Client: The target is an HIT domain-containing protein from the Parcubacteria group: MEENCVFCSSRAEGGRTIFETEHFLLIYDNFPVSKGHALIVSKRHVLSMFELNSWEWCNLSAMVLSAKAYLDKIFHPDGYNVGINCGEAAGQTVFHLHIHVIPRYKGDVTDPRGGIRNLKKSLVPYLVRES
The starting minibinder is: GFSPEERAELLELLQEYHEEKAAAEGTEPEVVTSLDPGRVFIDAADAALLLAANSIGLEAYKKFVRFHKEILRL

Structure prediction before any mutation:
């Protein structure tokens, strides 16, 4: 437990926890980018998924599927982005493993094509060329 | 590894989930006779429970079963 870590201490603040296992929490993001934006947060203070042991990896896979099942029932999204910022170079700002589960809805952006591929270099908008 | 008795319990709990789901949806329950990790999963909840049954301990598996039963009630 790291006292200055927001995810180590946030478990004590309660109220946003959807599901808890020995290894992970499923919680709502405090700063959601979409309706139902959730986080799967490791209970052990590790930086990234690459520090997980095999039990934690197996638990994580079940947590991702469980998050989808839950969010589907409540929010009925049309799709998902699931991702992890591993390291400062990838934009990680809180150095405690958290997996983003971001529900997506038709029309929530003008052109969703490319998705995660747009992180470093934007997909060239084909529709802009035609208009 | 799970004992034969533990594996029977895992399968029974999974079948119970699918029976409860069918009752909630007004459909016929899926018949689940295998915990084979390679079988085609029925939906995300079935996949989560199958993964848990094959890769985590019985008490953790029961937590996932309970959670997915709660989802049925939402």
């Amino acid at each position: 437990m790291e006292e200055n870590c927001v995810f180590c201490s946030s478990r004590a603040e309660g109220g946003r926890t959807i599901f808890e296992t020995e290894h992970f929490l499923l919680i709502y993001d405090n700063f959601p980018v979409s309706k139902g934006h959730a986080l799967i947060v490791s209970k052990r203070h590790v930086l990234s998924m690459f520090e997980l042991n095999s039990w934690e990896w197996c638990n994580l896979s079940a947590m991702v599927l469980s998050a989808k099942a839950y969010l589907d029932k409540i929010f009925h999204p049309d799709g998902y982005n699931v991702g992890i910022n591993c390291g400062e170079a990838a934009g990680q700002t809180v150095f405690h493993l958290h997996i983003h589960v971001i529900p997506r809805y038709k029309g929530d952006v003008t052109d969703p094509r490319g998705g995660i591929r747009n992180l470093k270099k934007s997909l060239v908008p084909y529709l802009v060329r035609e208009s | 590894g799970f004992s034969p008795e533990e594996r029977a319990e895992l399968l029974e709990l999974l079948q119970e989930y699918h029976e409860e789901k069918a009752a909630a949806e007004g459909t016929e329950p899926e018949v689940v006779t295998s915990l084979d990790p390679g079988r085609v999963f029925i939906d995300a909840a079935d996949a989560a429970l199958l993964l848990a049954a094959n890769s985590i301990g019985l008490e953790a598996y029961k937590k996932f079963v309970r959670f997915h039963k709660e989802i049925l009630r939402l």

Consultant: Every structure and outcome here is computed, with nothing measured in a lab.

Client: The binder's S55, in its second helix, rests against the target's C58. Is S55F a good or bad idea for binding?

Consultant: A good idea: predicted affinity rises, and this variant becomes the reference, the design to beat. F55 has the same partner, but a large nonpolar ring probably covers the cysteine better than a small, polar serine does.

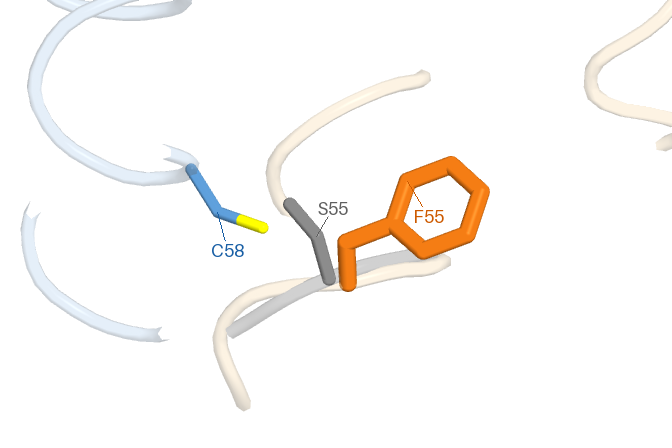
S55F beside the target's C58, with the old side chain gray, the new one orange and target residues blue. The close-ups each come from a single predicted structure, whose polar contacts are dashed; the discussion ignores those that don't recur across predictions.

Client: The binder's final residue, L74, lies against the target's Y70, K73 and I74. Does the L74N variant hold on more tightly?

Consultant: Seemingly not; its predicted grip loosens, so L74 stays. Asparagine loses the target's Y70 and only grazes K73 and I74. A polar amide is likely a poor cover for this largely nonpolar patch.

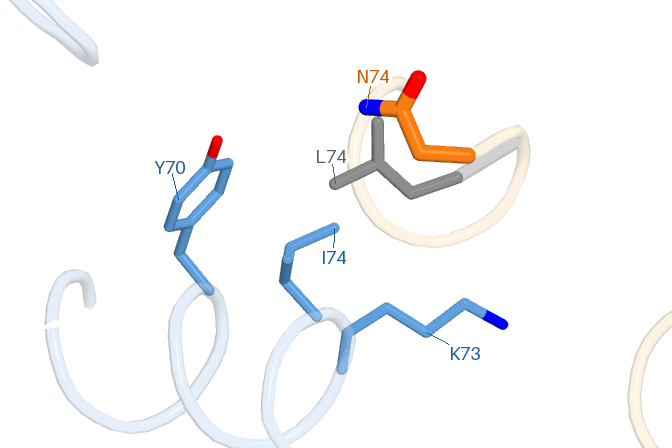
L74N with the target's Y70, K73 and I74.

Client: K63, in the binder's third helix, just brushes the target's F19 and E20. What affinity change is expected for K63R?

Consultant: None to speak of, and the reference keeps K63. Arginine settles against the target's F19 and T21, but trading one long, positive side chain for another apparently adds little here.

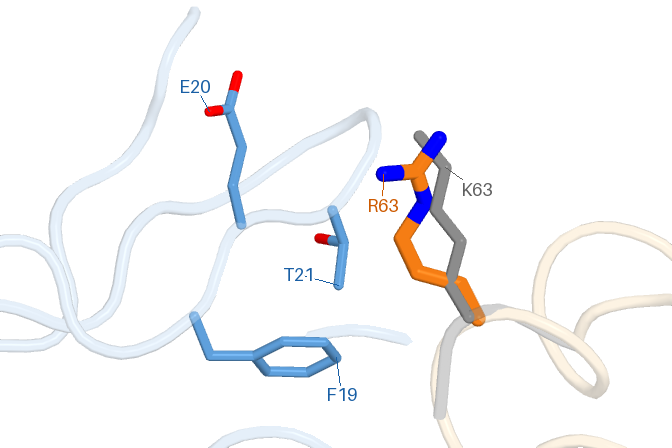
K63R with the target's F19, E20 and T21.

Client: A60, in that same binder helix, has no lasting contact with the target. What would you expect A60D to do to binding strength?

Consultant: Probably nothing, so the reference stands. Aspartate meets the target's T21 and E22 and hydrogen-bonds to N59 and the E22 backbone, while the binder's K63 gains contact with the target's F19. Repulsion between the aspartate and E22, both negative, may cancel those gains.

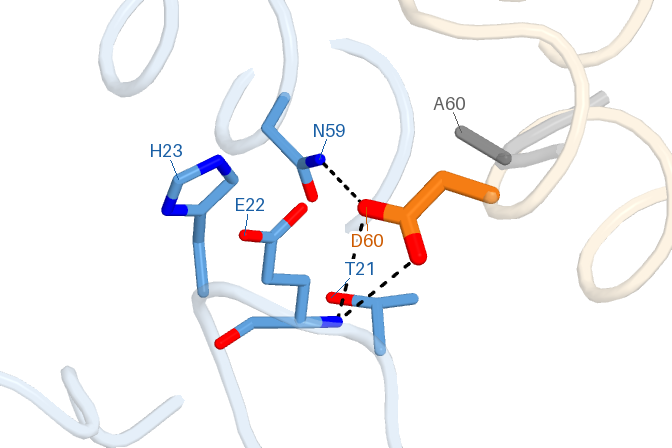
A60D with the target's T21, E22, H23 and N59.

Client: The binder's loop residue I56 touches the target's C58 and N59, and its F64 nestles among the target's F19, T21, A62, M63 and S66. Does I56L with F64Q bind more tightly or more loosely than the reference?

Consultant: More loosely, by the prediction, so neither is kept. L56 retains the same partners. Q64 hydrogen-bonds to the target's S66 but otherwise packs only against F19. Putting a polar group in a mostly nonpolar site may be the cost, though the two mutations aren't separated.

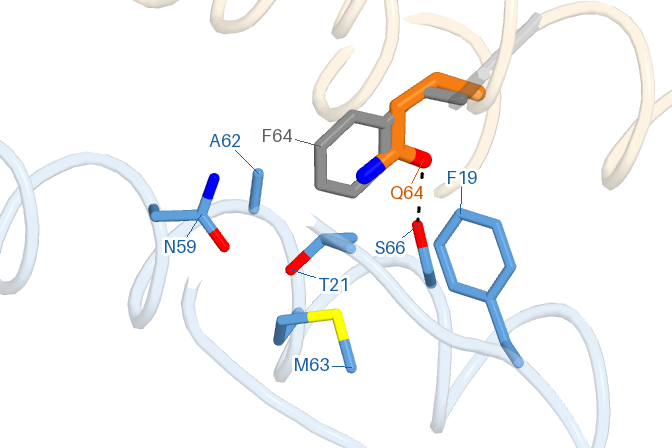
F64Q with the target's F19, T21, N59, A62, M63 and S66.

Client: I71, in the binder's third helix, sits against the target's A69, Y70 and K73. True or false: I71S would boost affinity.

Consultant: False; predicted affinity falls sharply, and I71 stays. The variant has no reliable bound arrangement to inspect. Serine is presumably too small and polar to cover the target's alanine, tyrosine ring and lysine stem.

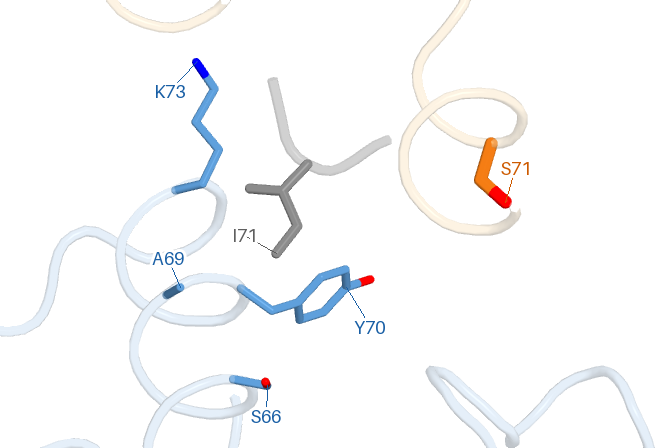
I71S, overlaid on the earlier design's pose, with the target's S66, A69, Y70 and K73.

Client: L10, in the binder's first helix, makes no consistent contact with the target. Good idea or bad idea: L10K?

Consultant: A good idea; modelled affinity rises, and K10 joins F55 in the reference. Lysine stays clear of the target too, and the binder's F64 even loses contact with the target's S66. The contacts don't explain this gain.

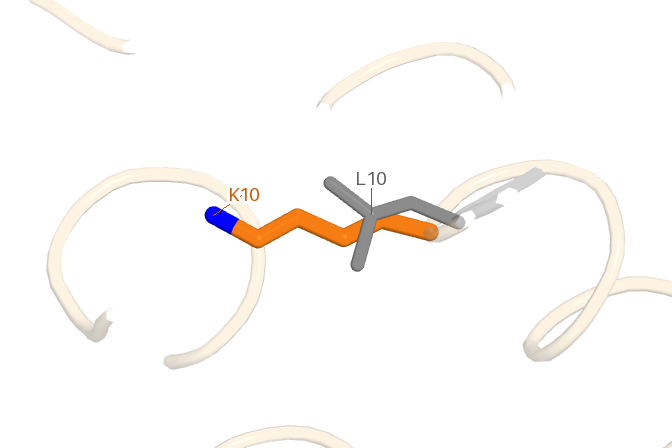
L10K, with no target residue close enough to draw.

Client: The binder's F64 now touches the target's F19, T21, A62 and M63, while its L72 only skims the target's K73. Does a variant with F64M and L72D grip more tightly?

Consultant: Seemingly not; its predicted grip is far looser, and both are dropped. M64 keeps only the target's F19, and D72 still just skims K73. The binder's F2 and F55 pick up the target's W55, but its A44, A47 and F67 lose the target's K68, L65 and S66, respectively. The binder may be sitting differently, and either mutation could be responsible.

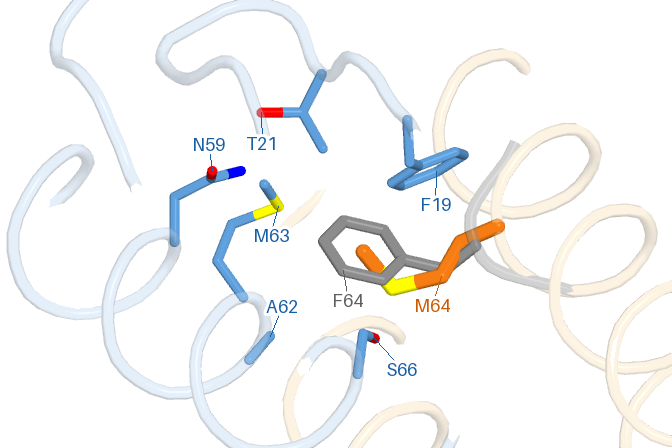
F64M with the target's F19, T21, N59, A62, M63 and S66.

Client: What affinity change is expected if F64M comes with I56M instead? The binder's I56 currently touches the target's N59.

Consultant: Essentially none, so the reference is unchanged. M56 keeps that contact, M64 again touches only the target's F19, and the binder's F67 loses the target's S66. Nonpolar methionine thus seems tolerable at 64. That casts suspicion on L72D in the previous variant, perhaps because aspartate destabilizes the helix, although I56M could be compensating here.

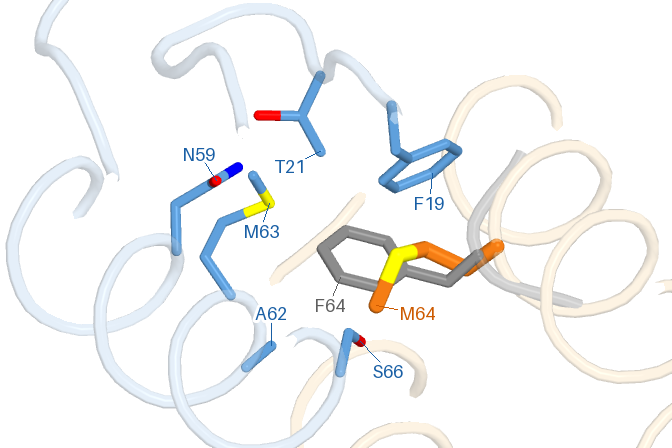
F64M with the target's F19, T21, N59, A62, M63 and S66 around it.

Client: F67, in the binder's third helix, fits among the target's I18, F19, S66 and Y70. What do you expect F67V to do to binding?

Consultant: Probably weaken it greatly, so F67 stays. No trustworthy complex emerges. Valine is nonpolar but likely too short to span the target's strand at I18 and F19 and its helix at S66 and Y70.

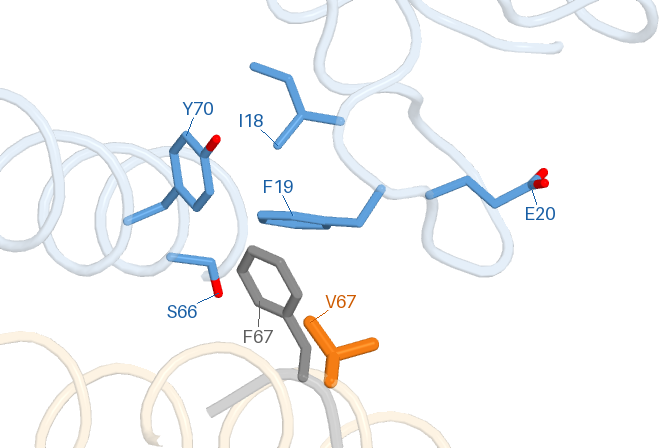
F67V with the target's I18, F19, E20, S66 and Y70.

Client: In the binder's second helix, A47 touches the target's L65, and L51 touches the target's S61 and A62. Is binding tighter or looser with A47E and L51Q?

Consultant: Much looser in the prediction, and neither carries forward. E47 still meets the target's L65, while Q51 swaps its packing for a hydrogen bond to S61. The binder's F2 and F55 gain the target's W55, but its I56, F64 and F67 lose the target's N59, M63 and S66, respectively. Burying polar groups against this target helix is probably costly, though I can't divide the blame.

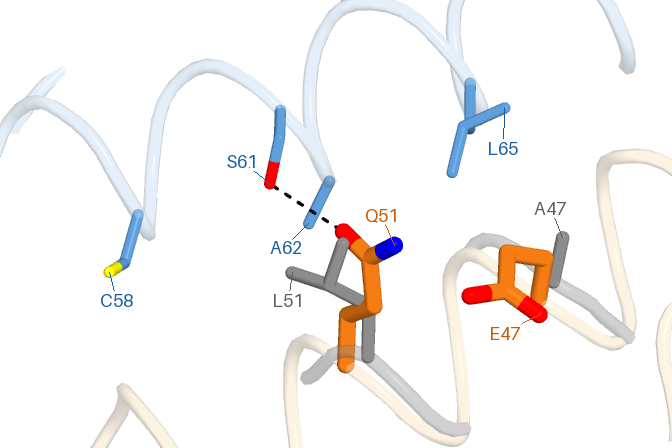
L51Q and A47E with the target's C58, S61, A62 and L65.

Client: The binder's A45 hardly reaches the target's A69, and its L72 hardly reaches the target's K73. True or false: A45Y with L72E raises affinity.

Consultant: False; computed affinity drops steeply, and the pair is discarded. There is no dependable pose. Tyrosine may crowd the interface, or losing L72 may disturb the binder's fold. Both variants with an acid at 72 fare badly, but each carries a second mutation.

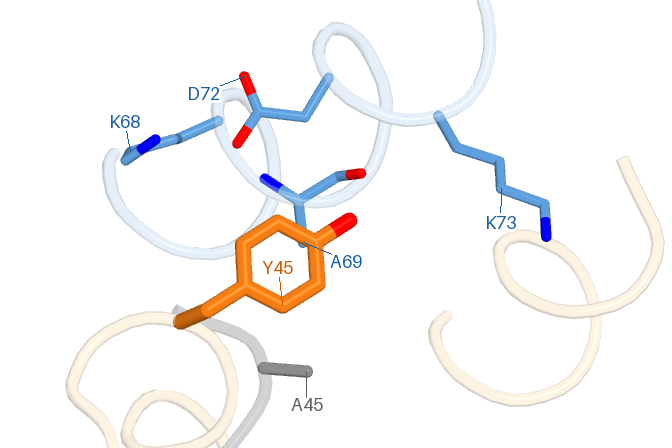
A45Y, overlaid on the earlier design's pose, with the target's K68, A69, D72 and K73.

Client: The binder's F55 covers the target's C58, and its F67 contacts the target's I18, F19, S66 and Y70. Are F55V and F67Y together a good or bad idea?

Consultant: A bad idea; predicted binding falls a long way, and both phenylalanines remain. The binder can't be placed with confidence. Valine may cover the target's C58 less well, and tyrosine brings a hydroxyl into a largely nonpolar pocket, but this pair can't show which matters.

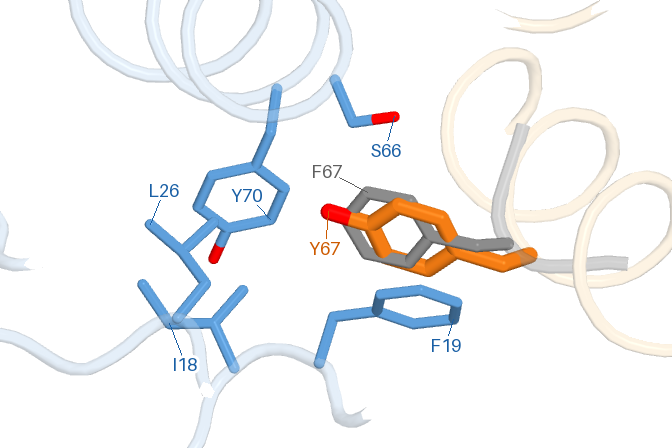
F67Y with the target's I18, F19, L26, S66 and Y70.

Client: Neither the binder's loop residue G57 nor its A60 keeps steady contact with the target. Does G57P with A60D hold on more tightly?

Consultant: Seemingly yes; its predicted grip tightens, and both enter the reference. P57 lies against the target's W55, and D60 repeats its earlier contacts, including the hydrogen bonds and the nearby like charge. The binder's F2, K63 and F64 gain the target's W55, F19 and S66, respectively, while its L51 loses the target's A62. Proline may stiffen the loop as well as pack against tryptophan. A60D alone was neutral on an earlier reference, which suggests G57P or the combination is responsible.

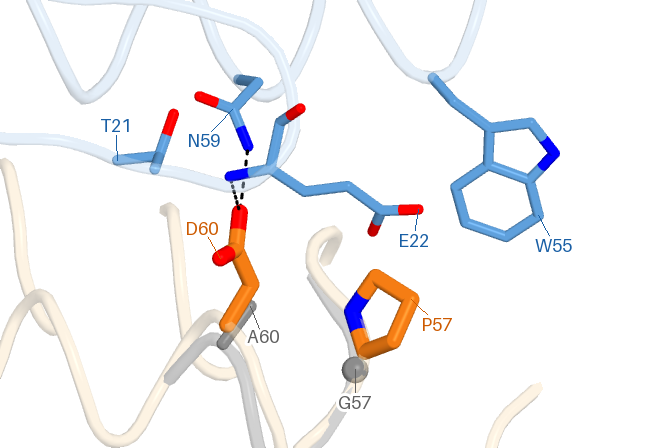
A60D and G57P with the target's T21, E22, W55 and N59.

Client: The binder's F67 still sits among the target's I18, F19, S66 and Y70. What is the expected affinity change for F67Y alone?

Consultant: A large decrease, so it isn't adopted. Tyrosine hydrogen-bonds to the backbone of the target's S66 and keeps F19 and Y70, but loses I18. The binder's K63 also loses the target's F19, while its L51 regains the target's A62. The pocket apparently accommodates a hydroxyl poorly, even with a hydrogen bond available.

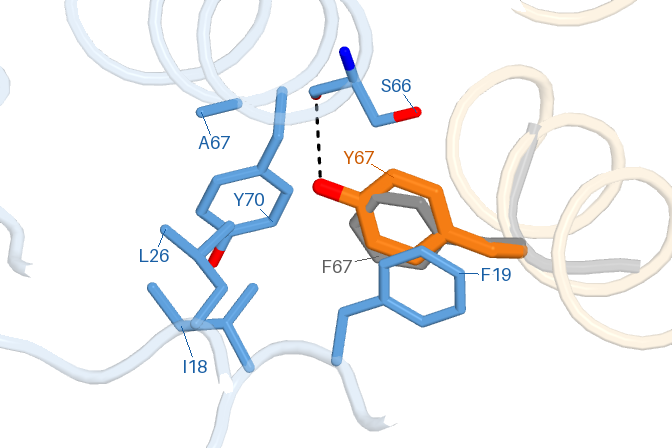
F67Y with the target's I18, F19, L26, S66, A67 and Y70.

Client: And what would you expect from F67L, in that same pocket?

Consultant: Probably much weaker binding, so the reference keeps F67. Leucine reaches only the target's F19, although the binder's L51 again picks up the target's A62. Taken with valine and tyrosine, this suggests the site needs a side chain that is large, flat and entirely nonpolar.

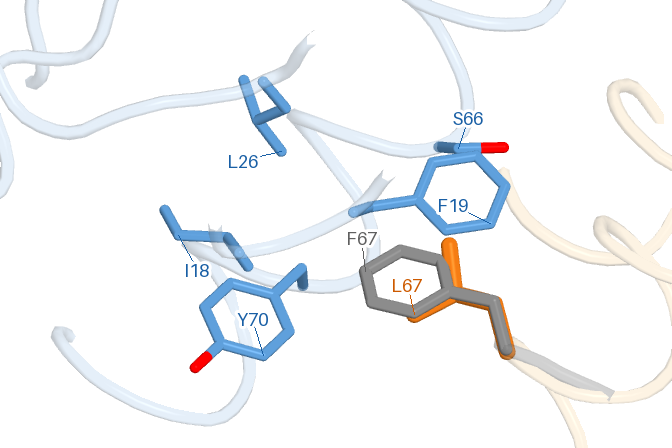
F67L with the target's I18, F19, L26, S66 and Y70.

Client: The binder's D60 touches the target's T21 and hydrogen-bonds to its E22 backbone and N59, and the binder's I71 rests on the target's A69, Y70 and K73. Does D60L with I71W bind more tightly or more loosely?

Consultant: Far more loosely, as modelled, and both are set aside. No credible pose is available. Leucine can't make aspartate's side-chain hydrogen bonds, and tryptophan may be too bulky. Since position 60 also tolerates alanine, I suspect I71W, but that is an inference.

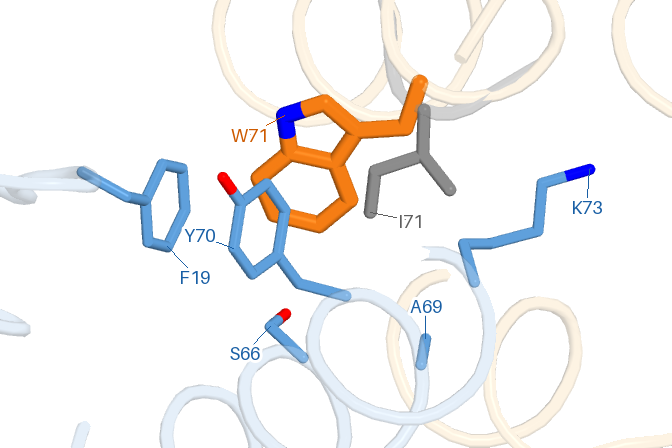
I71W with the target's F19, S66, A69, Y70 and K73.

Client: The binder's F64 now contacts the target's F19, T21, N59, A62, M63 and S66. True or false: F64R would boost affinity.

Consultant: False; predicted affinity goes down sharply, and F64 stays. Arginine hydrogen-bonds to the target's N59 but packs only against F19. The binder's I56, P57 and D60 lose the target's C58, W55 and T21, respectively, while its L51 gains the target's A62. Methionine also loses packing yet can be tolerated, so the likelier problem is a bulky charge in a nonpolar site.

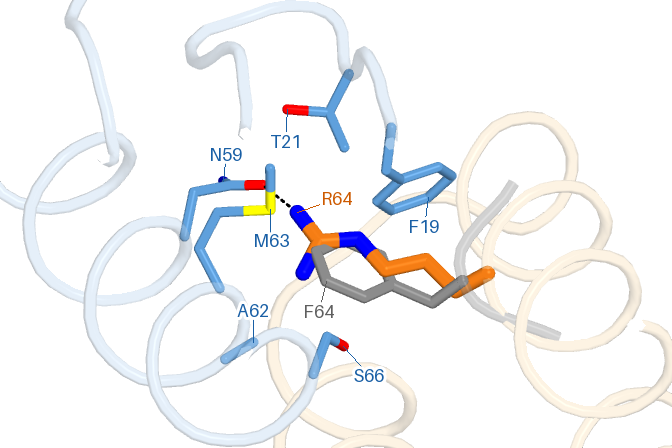
F64R with the target's F19, T21, N59, A62, M63 and S66.

Client: Which design comes out best overall?

Consultant: The one carrying L10K, S55F, G57P and A60D, which is predicted to bind far better than the start: GFSPEERAEKLELLQEYHEEKAAAEGTEPEVVTSLDPGRVFIDAADAALLLAANFIPLEDYKKFVRFHKEILRL

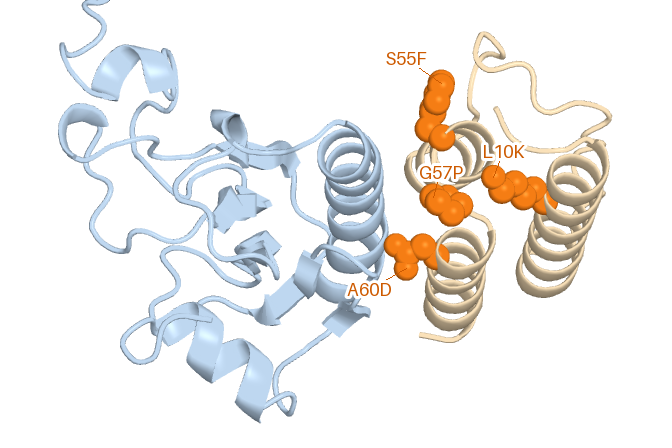
The final complex, with the target pale blue, the binder pale orange and side chains that differ from the start as orange spheres.

Client: So what does this target want from a binder?

Consultant: The predictions favor nonpolar packing along the target's helix from W55 to I74 and the adjoining strand at I18 and F19. The binder's third helix supplies much of it: phenylalanine at 67, a medium-sized nonpolar residue such as isoleucine at 71, and phenylalanine, or possibly methionine, at 64. Leucine at 74 extends that cover. The binder's H68 hydrogen-bonds to the target's S66, but no variant probes its value.

Elsewhere on the binder, the predictions favor phenylalanine at 55 over the target's C58, proline at 57 beside the target's W55 together with aspartate at 60, and, for unclear reasons, lysine at 10. Position 63 takes lysine or arginine. Paired mutations argue more tentatively for keeping A45, A47, L51 and L72.

Avoid shrinking the side chains at binder positions 67 and 71, or putting polar or charged groups at 64, 67, 71 and 74. In these predictions, a new hydrogen bond doesn't make up for lost nonpolar packing.